Designing a nanobody against a DUF2267 protein

A histidine on one helix of the target meets several nanobody side chains at once, with a phenylalanine one turn away and a second histidine nearby. The target is a DUF2267 domain-containing protein from Pseudonocardia sp. Every structure and every binding effect described here is predicted by computation rather than measured.

Target sequence: MDYQDFLKTVQQVAGNPGGHQIEHVACFTLQTLARRISKGETEDLAPRLPEELRSCIEYAGPPEKFDLDDFLQRLQEHLGVDRRVAEKVAKGTFAALWRAGTKEYTDMRAELPEDFQPLLDEAIGVTS

Starting nanobody: EVQLVESGGGLVQAGGSLRLSCVASGITIAGKLMAWYRQPPGNERDWVATIVGSLTFYADSVKGRFTVSRDNAKNTLYLQMNSLEPEDTATYYCWDEYNRIWGQGTLVTVSS

The two are predicted to dock like this:
């Protein structure tokens, strides 16, 4: 997937995330995701990403087990944004991931807890 | 035990330059997401710059003046700050996303 097309999708969903560059927002969301899912899934997702963003999904440590609230809290803390903006950022990045690889997205969501699933469904819905 | 220790802060005149260092121990920082934040007096902590792999990102207020980098051999994160303005006065912190740990901070004071 083209870098500009990826970022355009994120921006269309996330809007203006508190004055941050859209590429930073996308990169941090991918990094946080990489900590939650298996290394096998990050390795499968990476080739679907634009080359410029592949480093963002690299994570060498053991997968962490955290829920959606903690996922969003990590975005809020790093980006200095409220919960509503963090949800838009996450949804925008997931929408771009869906467009980048629907098979890989489906495999990724199977590793995530139930509380992620409504947000992941919403992300698919905004791309149609 | 993971520690981040910032240094290089001090008093500098407007238009001047400083280089901050963040020495990491107990972890290897190569390739990982590391960031610089700053807390101006009486204000909240603001994001300044992020480095992950070879990618760098900057807050609009510092873009073109500040450069984040790292030296993997020294396990050290750097912030090169040029064309400093009084508004850059703050305590600067490094952040290790991998362990979610802050450094202790180093004070930068920019006088007019």
């Amino acid at each position: 997937m083209d870098y500009q097309d990826f970022l355009k999708t994120v921006q269309q969903v996330a809007g203006n995330p508190g004055g941050h560059q859209i590429e930073h927002v996308a990169c941090f969301t991918l990094q946080t995701l990489a900590r939650r899912i298996s290394k096998g899934e990050t390795e499968d997702l990476a080739p679907r990403l634009p080359e410029e963003l592949r480093s963002c999904i690299e994570y060498a440590g053991p997968p962490e087990k955290f829920d959606l609230d903690d996922f969003l809290q990590r975005l809020q803390e790093h980006l200095g944004v409220d919960r509503r903006v963090a949800e838009k950022v996450a949804k925008g990045t997931f929408a771009a991931l869906w467009r980048a690889g629907t098979k890989e997205y489906t495999d990724m969501r199977a590793e995530l807890p139930e509380d992620f699933q409504p947000l992941l469904d919403e992300a698919i819905g905004v791309t149609s | 035990e993971v520690q981040l220790v910032e240094s290089g802060g001090g008093l500098v005149q407007a238009g001047g330059s400083l280089r901050l260092s963040c020495v990491a121990s107990g972890i290897t920082i190569a390739g990982k997401l590391m960031a610089w934040y700053r807390q101006p007096p009486g204000n909240e902590r603001d994001w300044v710059a992020t480095i992950v792999g070879s990618l760098t990102f900057y807050a609009d207020s510092v873009k073109g003046r500040f450069t984040v980098s790292r030296d993997n051999a020294k396990n050290t994160l750097y912030l090169q700050m040029n064309s400093l303005e009084p508004e850059d006065t703050a305590t600067y912190y490094c952040w290790d996303e991998y362990n979610r740990i802050w450094g202790q901070g180093t004070l930068v004071t920019v006088s007019s």

Numbering is sequential along each chain and follows no antibody scheme. That first histidine is the target's H24, contacted by the nanobody's W47, T50 and F57. Nanobody Y37 hydrogen-bonds to target H78, while the CDR3 loop lies against target F28, R35 and R74. Each variant is built on the current lead, the best design so far, and compared with it. Mutations are always in the nanobody.

1. G53->L puts a bulky side chain on a CDR2 glycine that only grazes target S55. The result is a predicted loss, and the complex can no longer be modelled with confidence. The loop may lack room for leucine or need glycine's backbone freedom.

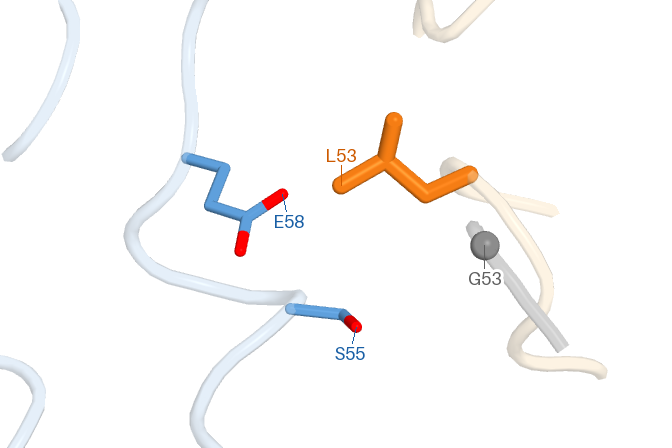
G53->L near target S55 and E58, with the old side chain gray, the new one orange and target residues blue. Only one of the repeated predictions is pictured each time, with dashes for its possible hydrogen bonds; only those that persist from model to model count as bonds in the text.

2. L55->N replaces a CDR2 leucine that rests against target E52. Predicted binding is essentially unchanged, so the starting design remains the lead. Asparagine keeps the contact and hydrogen-bonds to the E52 backbone, while nanobody D60 bonds to target Q21. Such bonds may only repay the cost of displacing water.

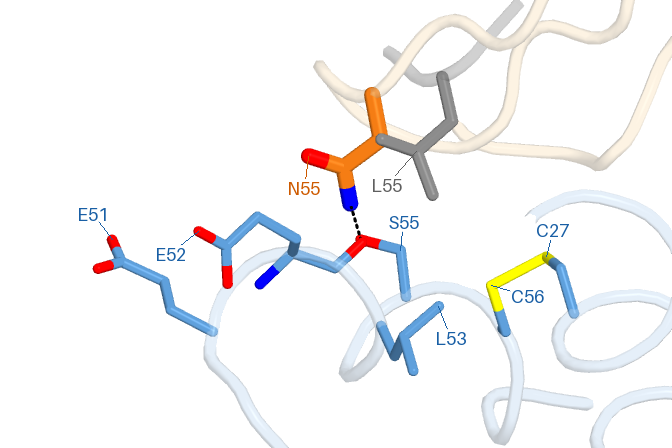
L55->N among target C27, E52, S55 and C56.

3. E97->L + Y98->A alters CDR3, where E97 lies against target F28, Y98 lies against target Y59 and G61, and both backbones hydrogen-bond to target R35. The pair gives a predicted gain and becomes the current lead. L97 contacts target F28 and Q31, A98 keeps only its backbone bond, and nanobody W95 now meets F28. Leucine plausibly suits an aromatic neighbour better than glutamate does, but the mutations are not tested separately.

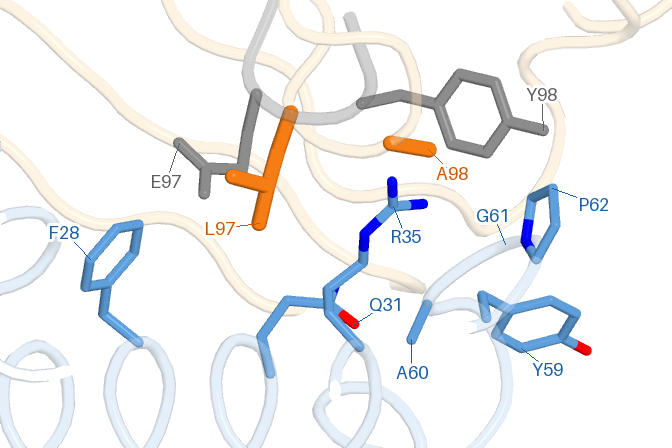
E97->L + Y98->A with target F28, Q31, R35 and Y59.

4. K32->R exchanges one positive residue for another in CDR1, where the lysine just brushes target Y59. There is no real predicted change, and lysine stays. The arginine sits near the like charge of target R35, apparently at little net cost.

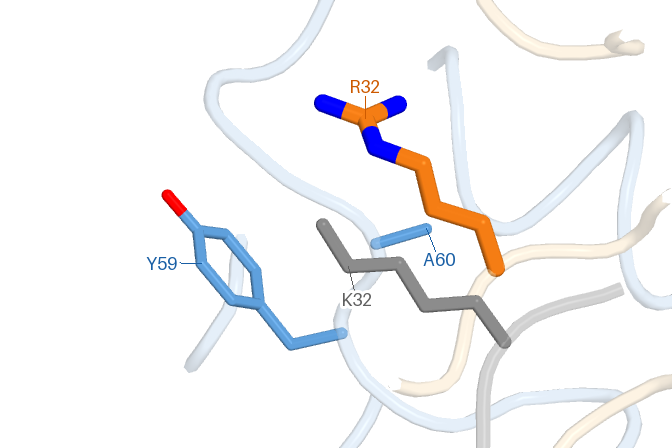
K32->R beside target Y59 and A60.

5. T50->I changes a CDR2 threonine that both touches and hydrogen-bonds to target H24. A large predicted loss follows, with no reliable binding arrangement. Isoleucine is bigger and has no hydroxyl, so it probably crowds the histidine or leaves it without a polar partner.

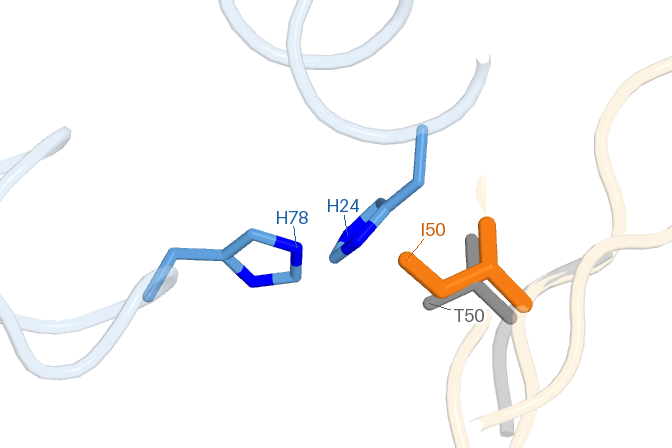
T50->I near target H24 and H78.

6. F57->Y adds a hydroxyl to the CDR2 ring lying over target E23, H24 and C27. This is a predicted loss, and the nanobody's placement becomes uncertain. The hydroxyl may have no suitable partner, though no dependable contacts are available to show this.

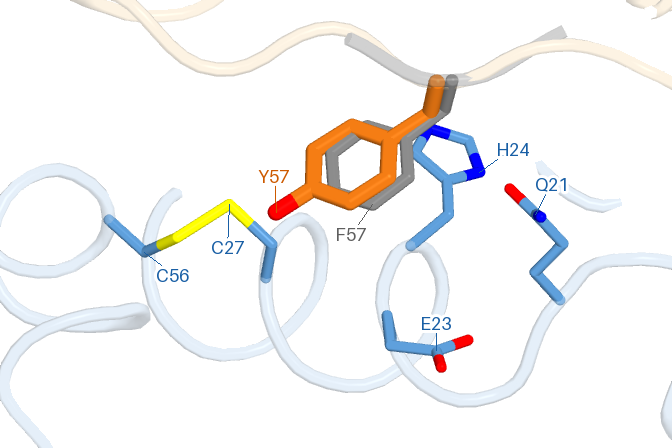
F57->Y beside target E23, H24 and C27.

7. V52->T + G53->M changes adjacent CDR2 residues. In the current lead, V52 lightly touches target C27, Q31, S55 and C56, and G53 grazes that same serine. The predicted loss is large, and no trustworthy complex emerges. Bulk at 53 again accompanies a loss, but the added polarity at 52 could also contribute.

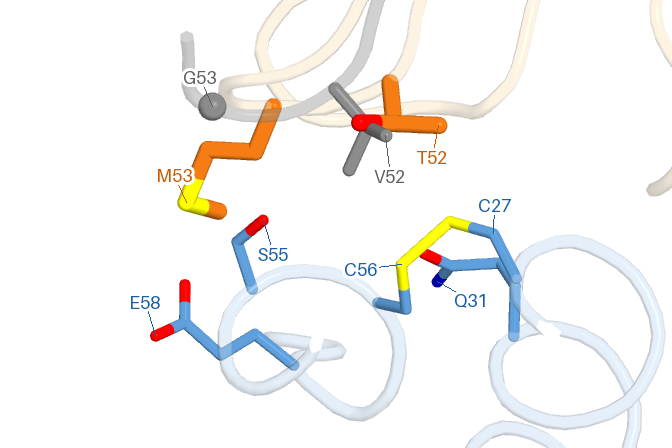
V52->T + G53->M with target C27, Q31, S55 and C56.

8. G31->E + L55->W replaces a CDR1 glycine at the edge of target Y59 and the leucine against target E52. Together they bring a predicted loss and an unresolved binding mode. Both add bulk and one adds charge, so the cause cannot be assigned.

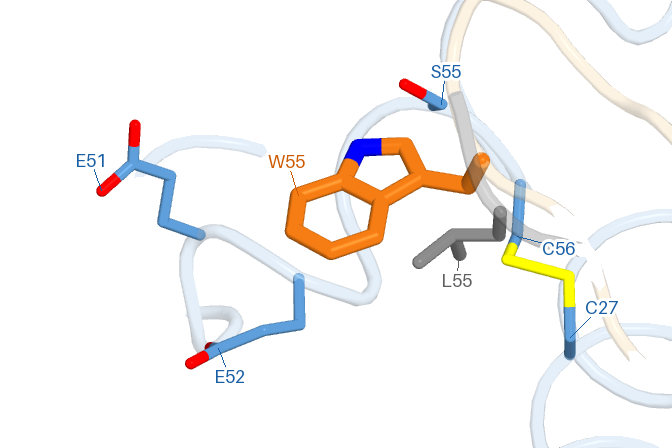
L55->W near target E51, E52, S55 and C56.

9. L55->D puts an acid in place of the leucine against target E52. The prediction is again a loss, without a dependable structure. Asparagine is nearly the same shape and is tolerated in variant 2, so repulsion from E52 is the likely explanation.

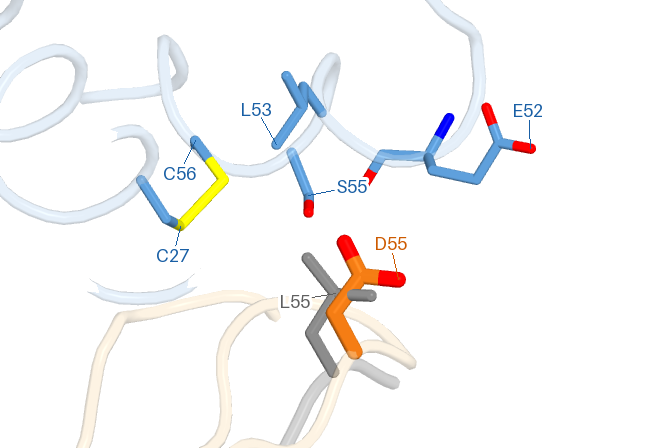
L55->D near target E52, S55 and C56.

10. L33->Y enlarges a CDR1 residue that contacts target Q31. A predicted gain makes this the current lead. The ring fits against target F28, Q31 and H78, and the tyrosine hydrogen-bonds to target H24 and H78. An aromatic ring with a polar tip seems well matched to a phenylalanine flanked by histidines.

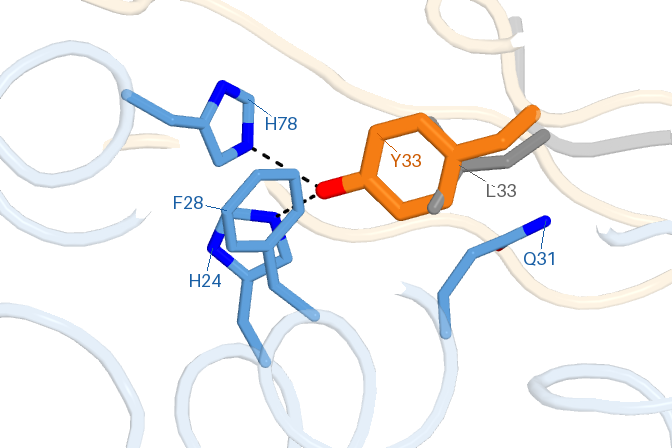
L33->Y among target H24, F28, Q31 and H78.

11. R100->D reverses the charge of a CDR3 arginine that lies against the similarly charged target R74. The outcome is a large predicted loss. Aspartate loses R74 and hardly reaches target R35. Elsewhere, nanobody Y33 picks up target C27, and nanobody V52 takes over from L55 against target S55. Arginine's long reach may matter more than the apparent repulsion, so judging by one charge pair can mislead.

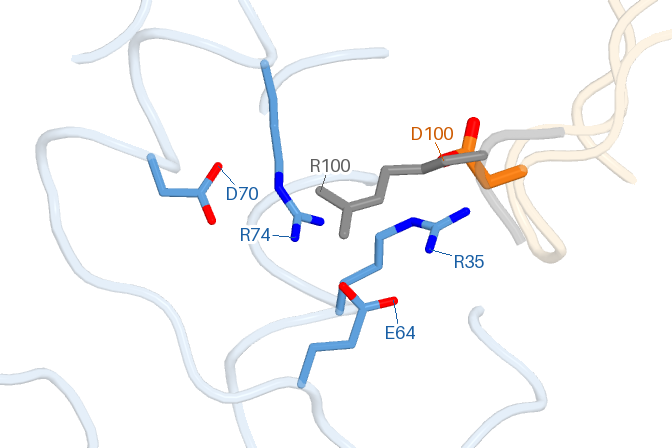
R100->D with target R35, E64, D70 and R74.

12. Y33->F + R100->Y removes the hydroxyl that bonds to target H24 and H78 and replaces the arginine against target R74. Here too the predicted loss is large, and the complex is poorly defined. This variant alone cannot divide the cost between the mutations.

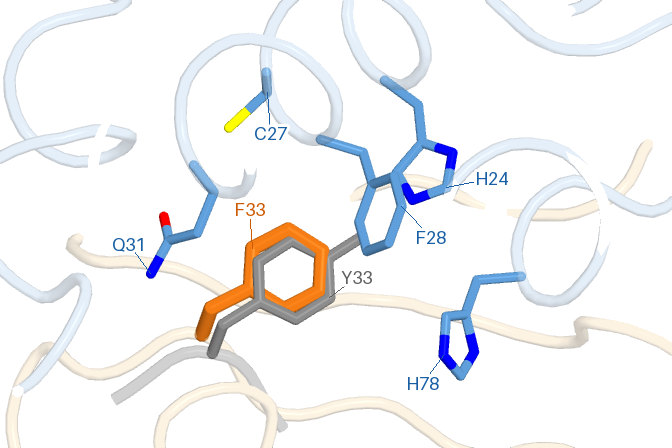
Y33->F among target H24, F28, Q31 and H78.

13. Y33->F now appears alone, changing the tyrosine bonded to target H24 and H78. It produces a predicted loss, milder than in variant 12. Phenylalanine contacts target C27, F28 and Q31 but loses both histidines. The comparison suggests that the hydroxyl matters and that R100->Y carries a further cost.

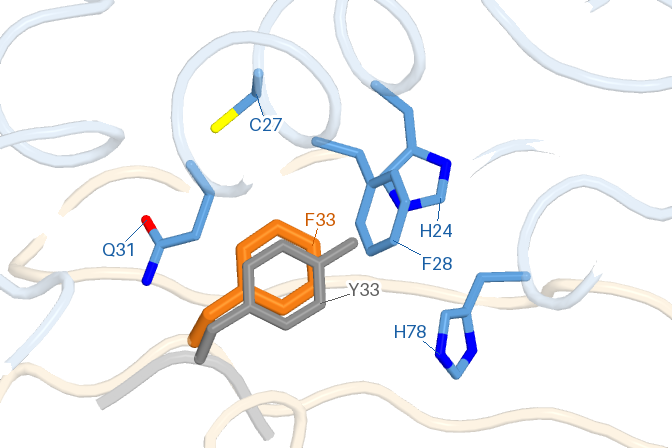
Y33->F with target H24, C27, F28, Q31 and H78.

14. F57->W widens the ring over target E23, H24 and C27. This yields a predicted gain and is carried forward. Tryptophan keeps those contacts and extends to target Q21. Nanobody V52 replaces L55 against target S55, and nanobody Y37 loses its bond to the backbone of target H78. Given the loss with tyrosine, the benefit probably comes from broader ring surface rather than mere length.

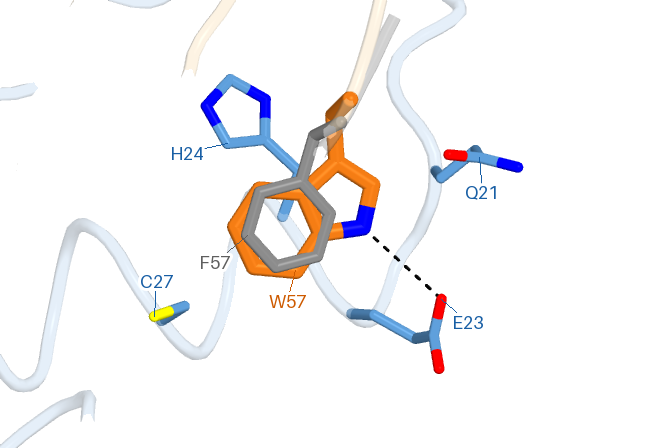
F57->W over target Q21, E23, H24 and C27.

15. V52->I + L55->G enlarges the valine against target S55 and strips away a leucine that now only skims target C27, E52 and C56. The pair incurs a large predicted loss, leaving no credible model of the complex. Isoleucine may fit badly, or glycine may loosen the loop.

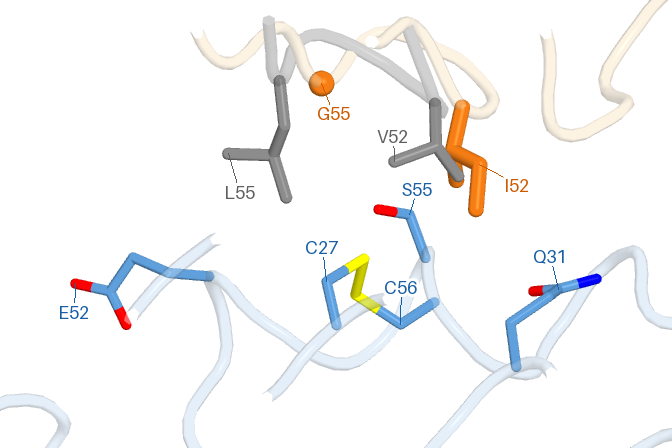
V52->I + L55->G near target C27, E52, S55 and C56.

16. Y33->L restores the starting residue in place of the tyrosine that engages target H24, F28, Q31 and H78. The reversal causes a large predicted loss. Leucine retains F28 and Q31 but neither histidine, and nanobody V52 slips off target S55. A new salt bridge from nanobody R100 to target D70 does not compensate. Both ring and hydroxyl appear useful at 33.

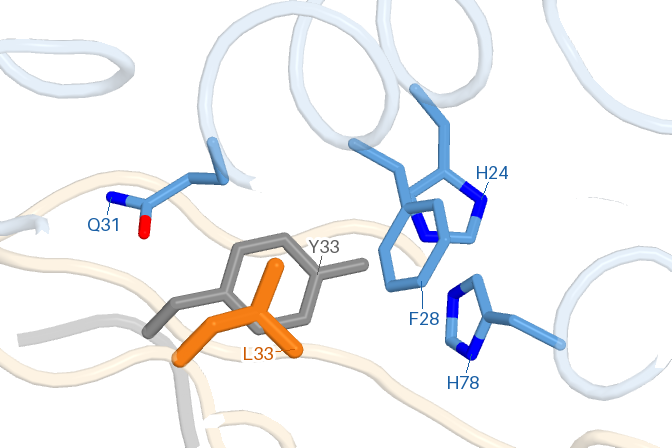
Y33->L among target H24, F28, Q31 and H78.

17. Y33->V + W57->Y changes the tyrosine bridging the target's histidines and the tryptophan over target Q21, E23, H24 and C27. The predicted loss is large, and the nanobody finds no convincing placement. Earlier variants disfavor both a small nonpolar residue at 33 and tyrosine at 57, so each may contribute.

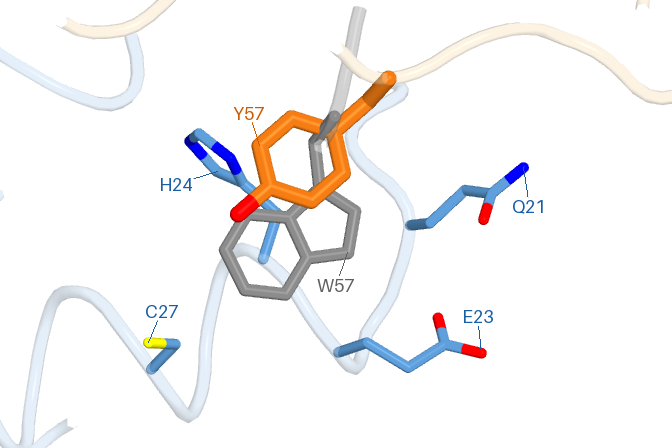
W57->Y over target Q21, E23, H24 and C27.

18. V52->L + S54->R changes the valine against target S55 and a CDR2 serine with no persistent target contact. The combination earns a predicted gain and becomes the current lead. L52 reaches target Q31, S55 and C56, and nanobody Y37 regains its bond to the backbone of target H78. R54 has no lasting contact either. Better filling by leucine is a plausible reason, although arginine could act indirectly.

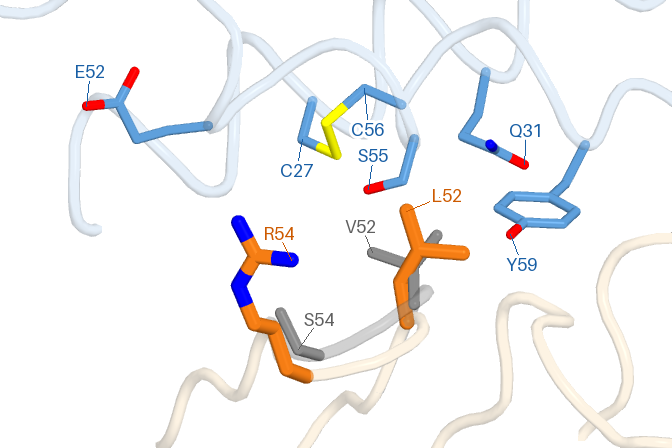
V52->L + S54->R near target Q31, E52, S55 and C56.

19. K32->N + N99->Y changes residues in CDR1 and CDR3, neither of which consistently touches the target in the current lead. The result is a predicted gain, and both are kept. Each new residue only brushes target Y59, and nanobody Y37 no longer packs against target H78, though it still hydrogen-bonds to it. These contacts do not explain the improvement.

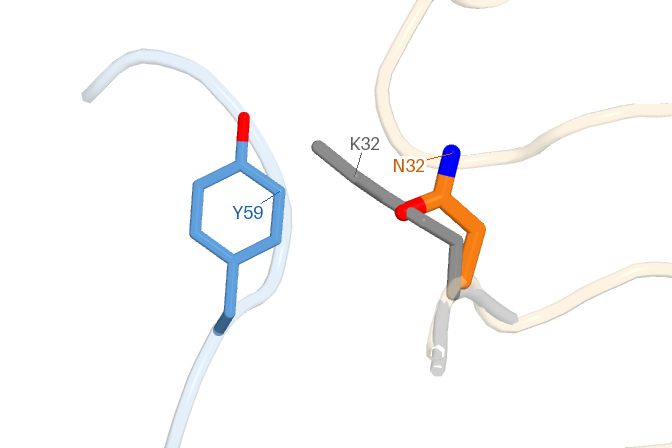
K32->N beside target Y59.

Variant 19 is the best design overall, with a confidently modelled interface and a large predicted gain over the start. It carries K32->N + L33->Y + V52->L + S54->R + F57->W + E97->L + Y98->A + N99->Y.

Final nanobody: EVQLVESGGGLVQAGGSLRLSCVASGITIAGNYMAWYRQPPGNERDWVATILGRLTWYADSVKGRFTVSRDNAKNTLYLQMNSLEPEDTATYYCWDLAYRIWGQGTLVTVSS

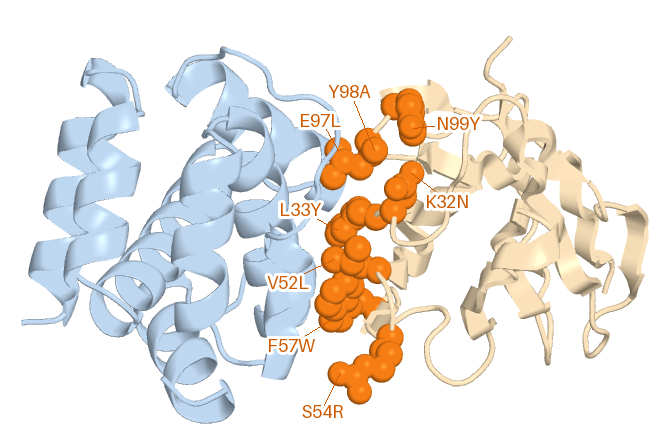
The final complex, with the target pale blue, the nanobody pale orange and side chains that differ from the start as orange spheres.

The predictions favor a binder that combines close packing with hydrogen bonds to the target's H24 and H78. On the nanobody, this means tyrosine at 33 to bridge the histidines, a small hydroxyl-bearing threonine at 50, and a broad tryptophan at 57, which in the final model also hydrogen-bonds to target E23. Framework Y37 and W47 support this core, although neither is varied.

Around the core, the favored design places nanobody W95 and L97 against target F28 and nanobody L52 against target S55 and C56, with both leucines supported only by paired mutations. The backbone at nanobody positions 97 and 98 bonds to target R35. Arginine is preferred at 100 despite the nearby positive charges of target R35 and R74.

On the nanobody, the predictions advise against bulk at 53, isoleucine at 50, tyrosine at 57, aspartate at 100, an acid at 55 facing target E52, and any tested replacement for the tyrosine at 33.